The binder covers a patch of helices and loops on a phage tail assembly protein from Caloramator, where nonpolar side chains lie among charged ones. The sequence shown may be a single domain of that protein.

Target: MKKISLSKPVKLGDIEVKELEIDLNSLTGMDVIEAENEIRAIGKVPLVHEMDKAYLAAIAARAIKPKQTIDFLLKLPLKDFTVITAQVQDFLLDIEV

Starting binder, a 92-residue minibinder: MRRRFVRRLRRLYRRFVERFEEAGALDAEDYEIIRLGERFFRAAERGEEAAERVYREYRKRAADKPHSIGAELFFLFWRLYIKYVEKERRRQ

Here is the predicted structure of the unmutated complex.
Amino acid sequence: MKKISLSKPVKLGDIEVKELEIDLNSLTGMDVIEAENEIRAIGKVPLVHEMDKAYLAAIAARAIKPKQTIDFLLKLPLKDFTVITAQVQDFLLDIEV
Amino acid sequence: MRRRFVRRLRRLYRRFVERFEEAGALDAEDYEIIRLGERFFRAAERGEEAAERVYREYRKRAADKPHSIGAELFFLFWRLYIKYVEKERRRQ
């Protein structure tokens, strides 16, 4: 479980938050299928999933507590979107140090 | 340890190149930067300074098309390399 500080407050449901709780280890294969379906519905078919920002955003949304859809990620300030999608990318590529 | 990590990155890099290549998505400029990526991995096995010299050359070559597939691919793998190097330093 990780907390990510946002560059400015954003609306999460009915409340405003300055940070997000993200749990990438809670993701399952169903989350991948749902993320694929979500981006396909908006016309995105990735050539390389781990480099596709829409796919990364859809996965990130499913790791947020409570679970979100891609729309939440797409409305974030660009700086926050970039930080979060990069963390998902690193996780999916399984880069260990 | 670093050499093993760099070899893992190189194998992943080649897999991504193959996926784009199979889709017919790469142009001549992409291939030039992809070859520069191969030079980067060889330089990274030698050390950080050598790797950084190749990165500086990448920046010059990618300046006109920073969002081409080749350029984004190189930058991704540069970022993964730097993340490893920085984490390695913190353990020392």

All structures and effects here come from a model's predictions of the interface, and none is measured. Every substitution is in the binder, and each mutant is compared with the parent, the best design up to that point.

## Mutant 1

Problem: What does R8->K/L73->K/L76->F, spanning helices 1 and 4, do to the starting binder?

Solution: Computed binding goes down sharply, and the model cannot place the mutant reliably. In the parent, R8 only grazes the target, but L73 lies against target M51, and L76 against target M51, Q89 and L93. A charge and a bulky ring may fit this largely nonpolar spot poorly, though their effects cannot be separated.

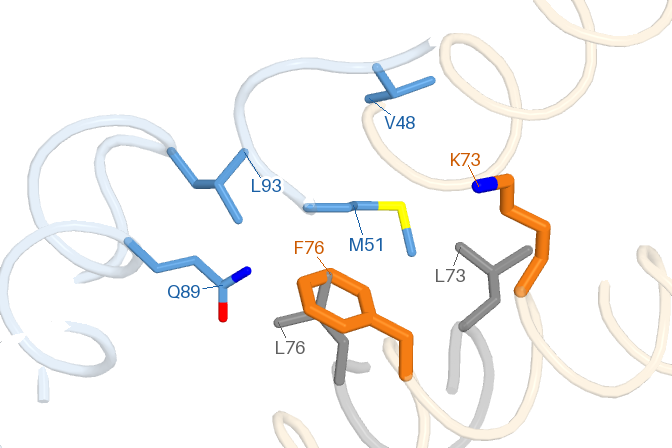
L76->F and L73->K near target V48, M51, Q89 and L93, with old side chains gray, new ones orange and target residues blue. Dashes in these pictures mark polar contacts in a single prediction; some don't hold up in repeat predictions, and the text doesn't count them.

## Mutant 2

Problem: How does F20->Y/G37->A, in helices 1 and 2, compare with the parent?

Solution: Computed binding stays about level. Y20 covers target L47, V48 and M51 as F20 does, so the added hydroxyl seems tolerated. Position 37 has no lasting target contact with either residue.

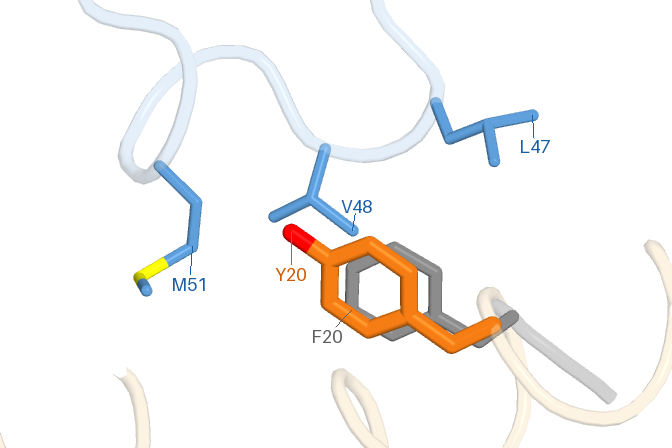
F20->Y beside target L47, V48 and M51.

## Mutant 3

Problem: Y84->A removes a large ring from helix 4. What follows?

Solution: The mutant is more likely to bind, by the model, and becomes the parent. Y84 rests on target V97, whereas A84 meets target I95. Binder L9 also reaches I95, and binder K87 gains a salt bridge to target D94 and a hydrogen bond to the I95 backbone. Removing the ring probably lets this target loop settle closer.

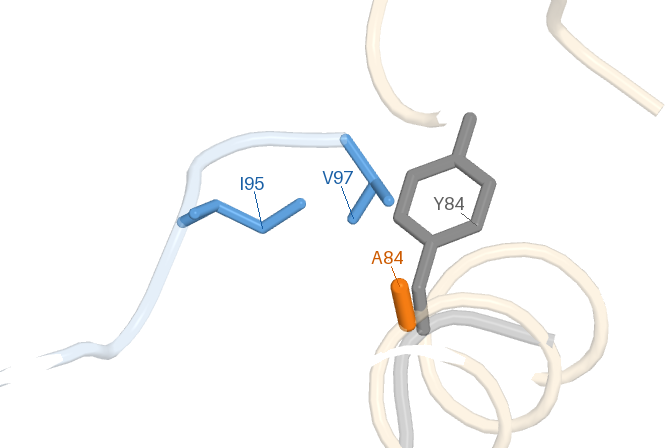
Y84->A near target I95 and V97, with the old binder laid onto the new pose.

## Mutant 4

Problem: What is the effect of F20->Y/L80->Q, in helices 1 and 4?

Solution: There is a large drop in computed binding. Position 80 trades packing on target L93 for a hydrogen bond to target D90. Binder Y20 and A23 are out of touch with target L47, and binder K87 loses its salt bridge. Since Y20 is tolerated in mutant 2, suspicion falls on Q80 in this setting, but it is not tested alone.

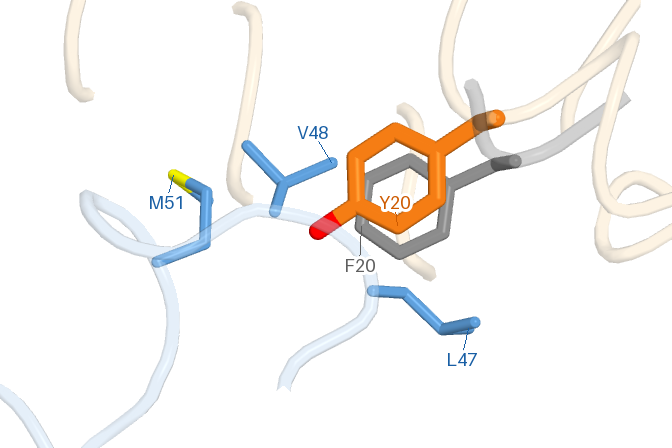
F20->Y with target L47, V48 and M51.

## Mutant 5

Problem: F5->Y/K83->R makes conservative substitutions in helices 1 and 4. How does it fare?

Solution: By the model, it is less likely to bind. Y5 keeps the contacts of F5 with target I95 and V97. K83, however, forms a salt bridge with target D90, which R83 hardly reaches. That loss is a plausible cause, since keeping a charge does not guarantee keeping its geometry.

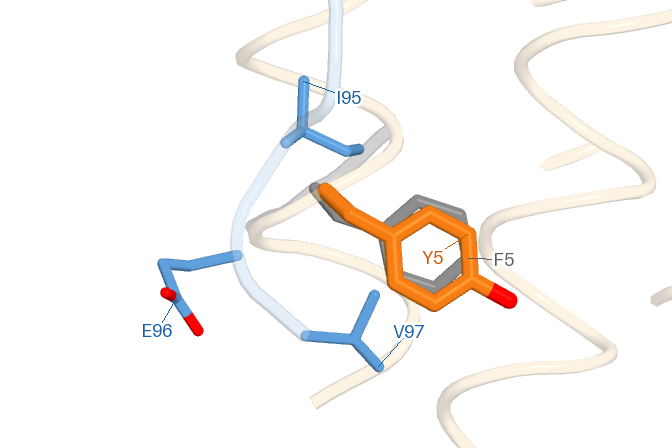
F5->Y next to target I95, E96 and V97.

## Mutant 6

Problem: What happens with R79->S in helix 4?

Solution: Computed binding goes down steeply, and no trustworthy pose emerges. R79 hydrogen-bonds to target Q89 and forms a salt bridge with target D90. Serine is short and uncharged, so this lone substitution probably removes a polar anchor.

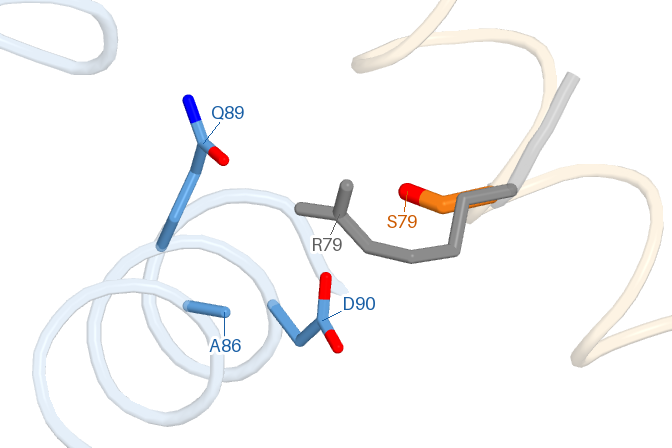
R79->S near target A86, Q89 and D90, with the mutant laid onto the parent's pose.

## Mutant 7

Problem: How does helix 4 respond to L73->Q/L76->I/K87->N?

Solution: The model rates this mutant far less likely to bind. Q73 still touches target M51, but I76 loses the contact L76 has with target L93. N87 gives up the salt bridge to target D94, the hydrogen bond to the I95 backbone and the packing on V97. Any of these losses could contribute.

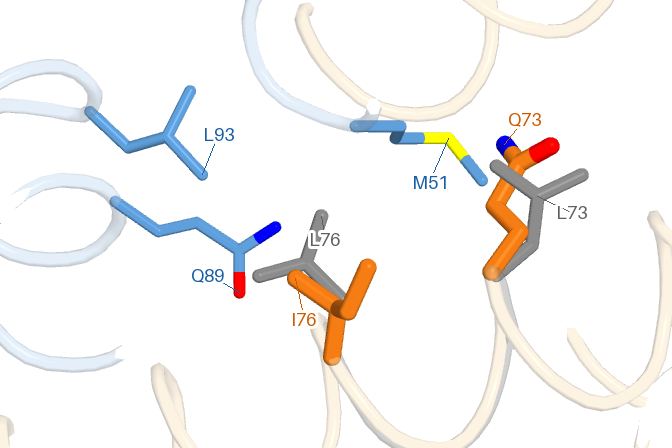
L76->I and L73->Q beside target M51, Q89 and L93.

## Mutant 8

Problem: A84->V adds two methyl groups in helix 4. What is the result?

Solution: Computed binding goes down a long way, leaving the pose uncertain. A84 sits against target I95, where a branched side chain may not fit, and valine also suits helices less well. Alanine outperforms both tyrosine and valine, suggesting that this position should stay small.

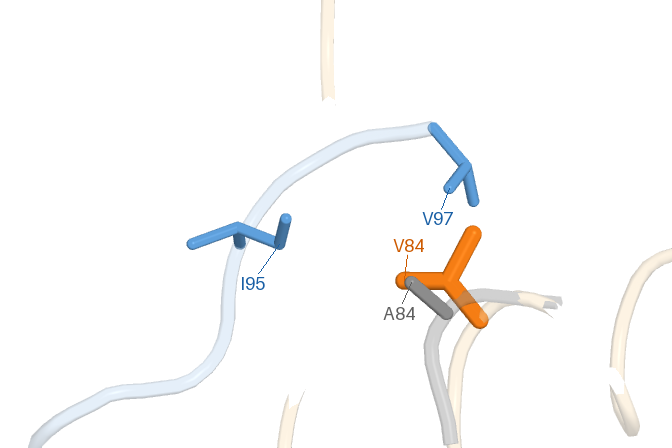
A84->V near target I95 and V97, with the mutant laid onto the parent's pose.

## Mutant 9

Problem: What comes of replacing three leucines in helices 1 and 4, as L12->K/L76->A/L80->Q?

Solution: Computed binding goes up, making this the new parent. L12 only brushes target L93, while K12 packs on target I95, presumably through its hydrocarbon stem. A76 keeps target M51 and Q89, and Q80 hydrogen-bonds to the target D90 backbone. Both let go of L93, which binder F77 now meets, and binder E72 gains a salt bridge to target K53.

Q80 also appears in mutant 4, so its value seems to depend on its neighbours. Perhaps the smaller A76 lets helix 4 reseat, but no single substitution can take the credit.

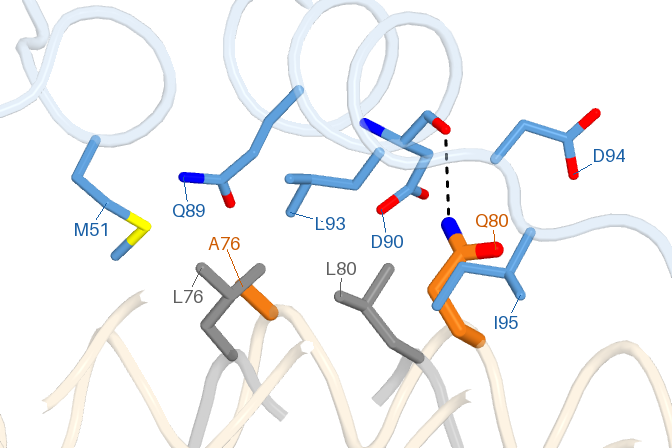
L76->A and L80->Q among target M51, Q89, D90, L93, D94 and I95.

## Mutant 10

Problem: How does F5->H/R8->Q/F20->D, all in helix 1, turn out?

Solution: Binding becomes much less likely, by the model. In the parent, F5 packs on target I95 and V97, R8 on V97, and F20 on V48 and M51. None of the replacements holds a steady contact, and the binder shifts. Polar side chains probably cannot grip these nonpolar patches at either end of the helix.

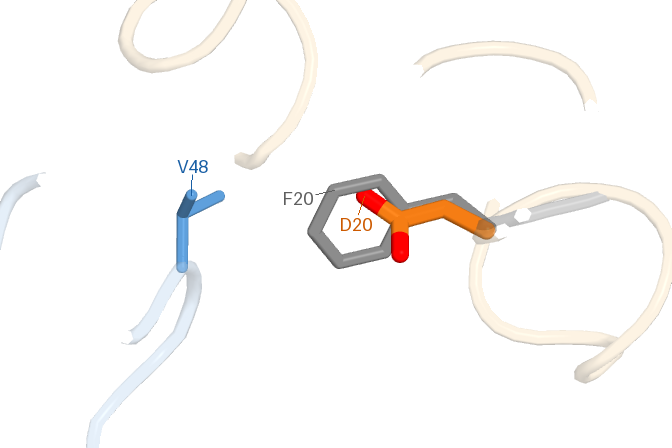
F20->D near target V48, with the old binder laid onto the new pose.

## Mutant 11

Problem: What does F20->S/A23->P do in helix 1?

Solution: It sends computed binding far down, with no dependable pose. Serine lacks the ring with which F20 covers target V48 and M51. A23 only skims target L47, but proline there could distort the helix, so either substitution may be responsible.

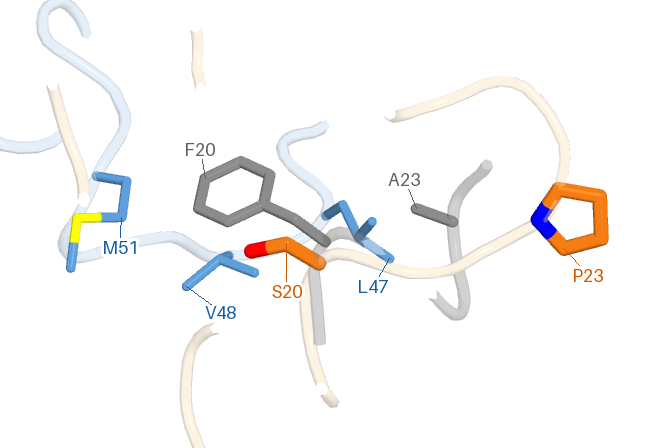
F20->S and A23->P by target L47, V48 and M51.

## Mutant 12

Problem: L9->I/F20->L keeps both helix 1 positions nonpolar. How does it compare?

Solution: Computed binding goes down. I9 packs on target I95 as L9 does. L20 keeps target V48 but loses M51, as does binder A76. Despite contacts gained elsewhere, this suggests that position 20 needs an aromatic ring's reach.

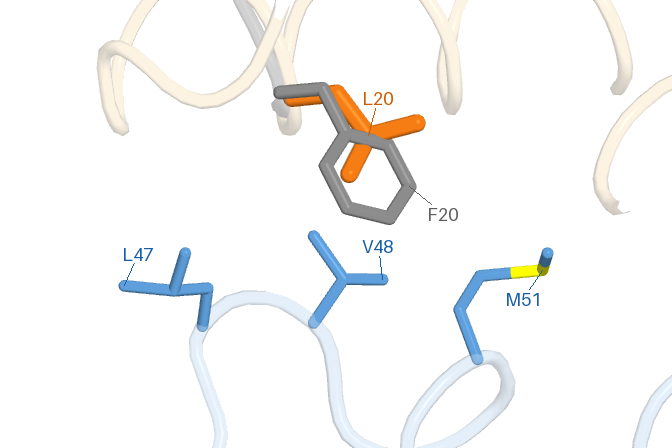
F20->L facing target L47, V48 and M51.

## Mutant 13

Problem: What is the outcome of K12->R/Q80->H, in helices 1 and 4?

Solution: The mutant is far less likely to bind, by the model. R12 keeps target I95 and adds packing and a backbone hydrogen bond at target L93. H80 packs on target D90, L93 and I95 but lacks the hydrogen bond from Q80 to the D90 backbone. That loss may matter, though the contacts do not readily explain so large a fall.

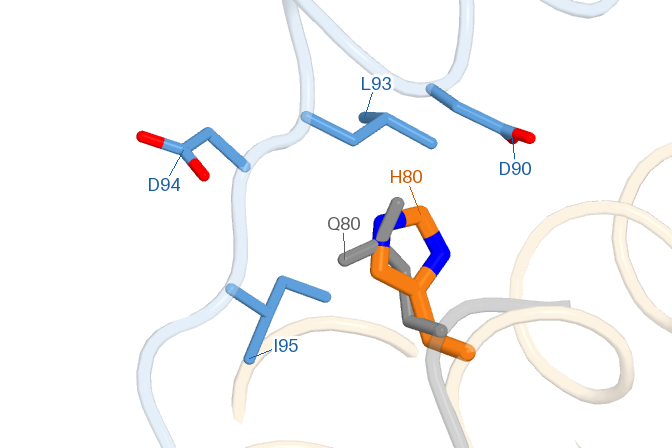
Q80->H amid target D90, L93, D94 and I95.

## Mutant 14

Problem: How does L9->A/F16->L/E72->M, in helices 1 and 4, fare?

Solution: Computed binding hardly moves, and the parent stays. A9 still touches target I95, but L16 only grazes target V48, E50 and L93, where F16 packs, and M72 loses the salt bridge to target K53. New contacts may compensate: binder F20 reaches target L47, and binder Q80 reaches L93 and the I95 backbone.

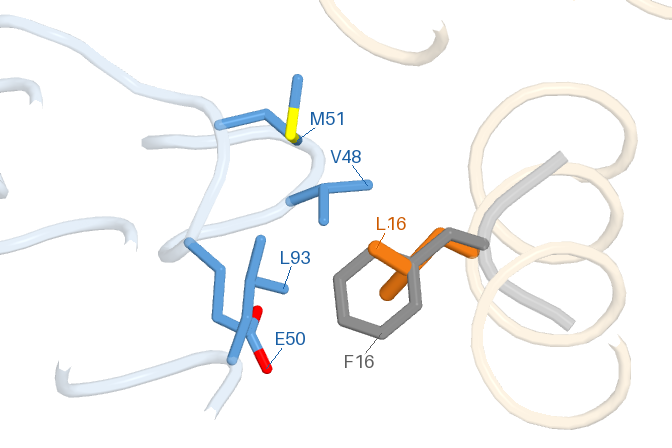
F16->L near target V48, E50, M51 and L93.

## Mutant 15

Problem: What does R8->K do by itself in helix 1?

Solution: Computed binding is essentially unchanged, so it is not kept. R8 leans on target V97 and K8 on target I95, and either long, positive side chain seems to serve. This hints that the helix 4 substitutions drive the drop in mutant 1, although the parent differs.

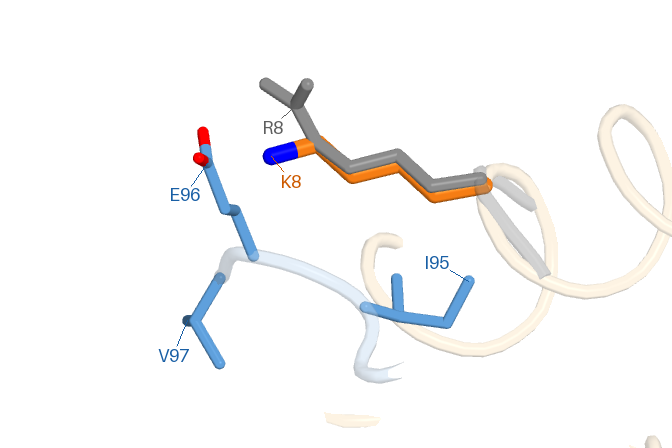
R8->K alongside target I95, E96 and V97.

## Mutant 16

Problem: What follows from the adjacent helix 1 substitutions R19->T/F20->Y?

Solution: Computed binding goes up, and both are kept. T19 retains the contact with target V48 while giving up the salt bridge from R19 to target E50. Y20 adds target L47 to V48 and M51, and binder A23 and F16 regain L47 and M51 respectively. Closer nonpolar packing may outweigh the lost charge pair. Tyrosine brings no gain in mutants 2 and 4, so it probably depends on T19 or the current parent.

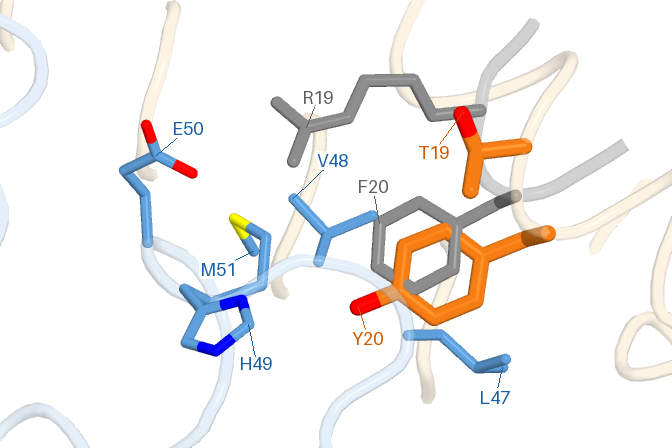
F20->Y and R19->T against target L47, V48, H49, E50 and M51.

## What the target wants

Mutant 16 is the best design overall, carrying L12->K/R19->T/F20->Y/L76->A/L80->Q/Y84->A. By the model, it is far more likely to bind than the starting binder, and its interface is predicted with confidence.

Final binder: MRRRFVRRLRRKYRRFVETYEEAGALDAEDYEIIRLGERFFRAAERGEEAAERVYREYRKRAADKPHSIGAELFFAFWRQYIKAVEKERRRQ

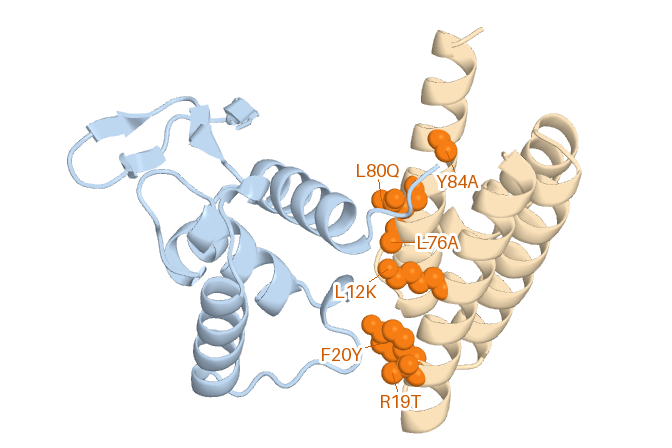
The whole final complex, with the target pale blue, the binder pale orange and side chains that differ from the start as orange spheres.

The predictions favor nonpolar cover for two target patches. At target L47, V48 and M51, that means an aromatic ring at binder position 20, supported by F16, T19, A23 and L73. At target I95 and V97, it means binder F5, L9 and the stem of K12, with a small alanine at 84.

Between the patches, the predictions favor binder R79 against target Q89 and D90, the best-supported polar anchor. Binder Q80 bonds to the target backbone, but is favored only in the company of K12 and A76. Binder positions 8, 9, 16 and 72 appear more forgiving, the last three when changed together.

The substitutions to avoid, by the model, are serine at binder position 79 and larger residues at 84. Evidence from combined substitutions also argues against nonaromatic residues at 20, proline at 23, polar residues at 73, histidine at 80, and replacing the lysines at 83 and 87.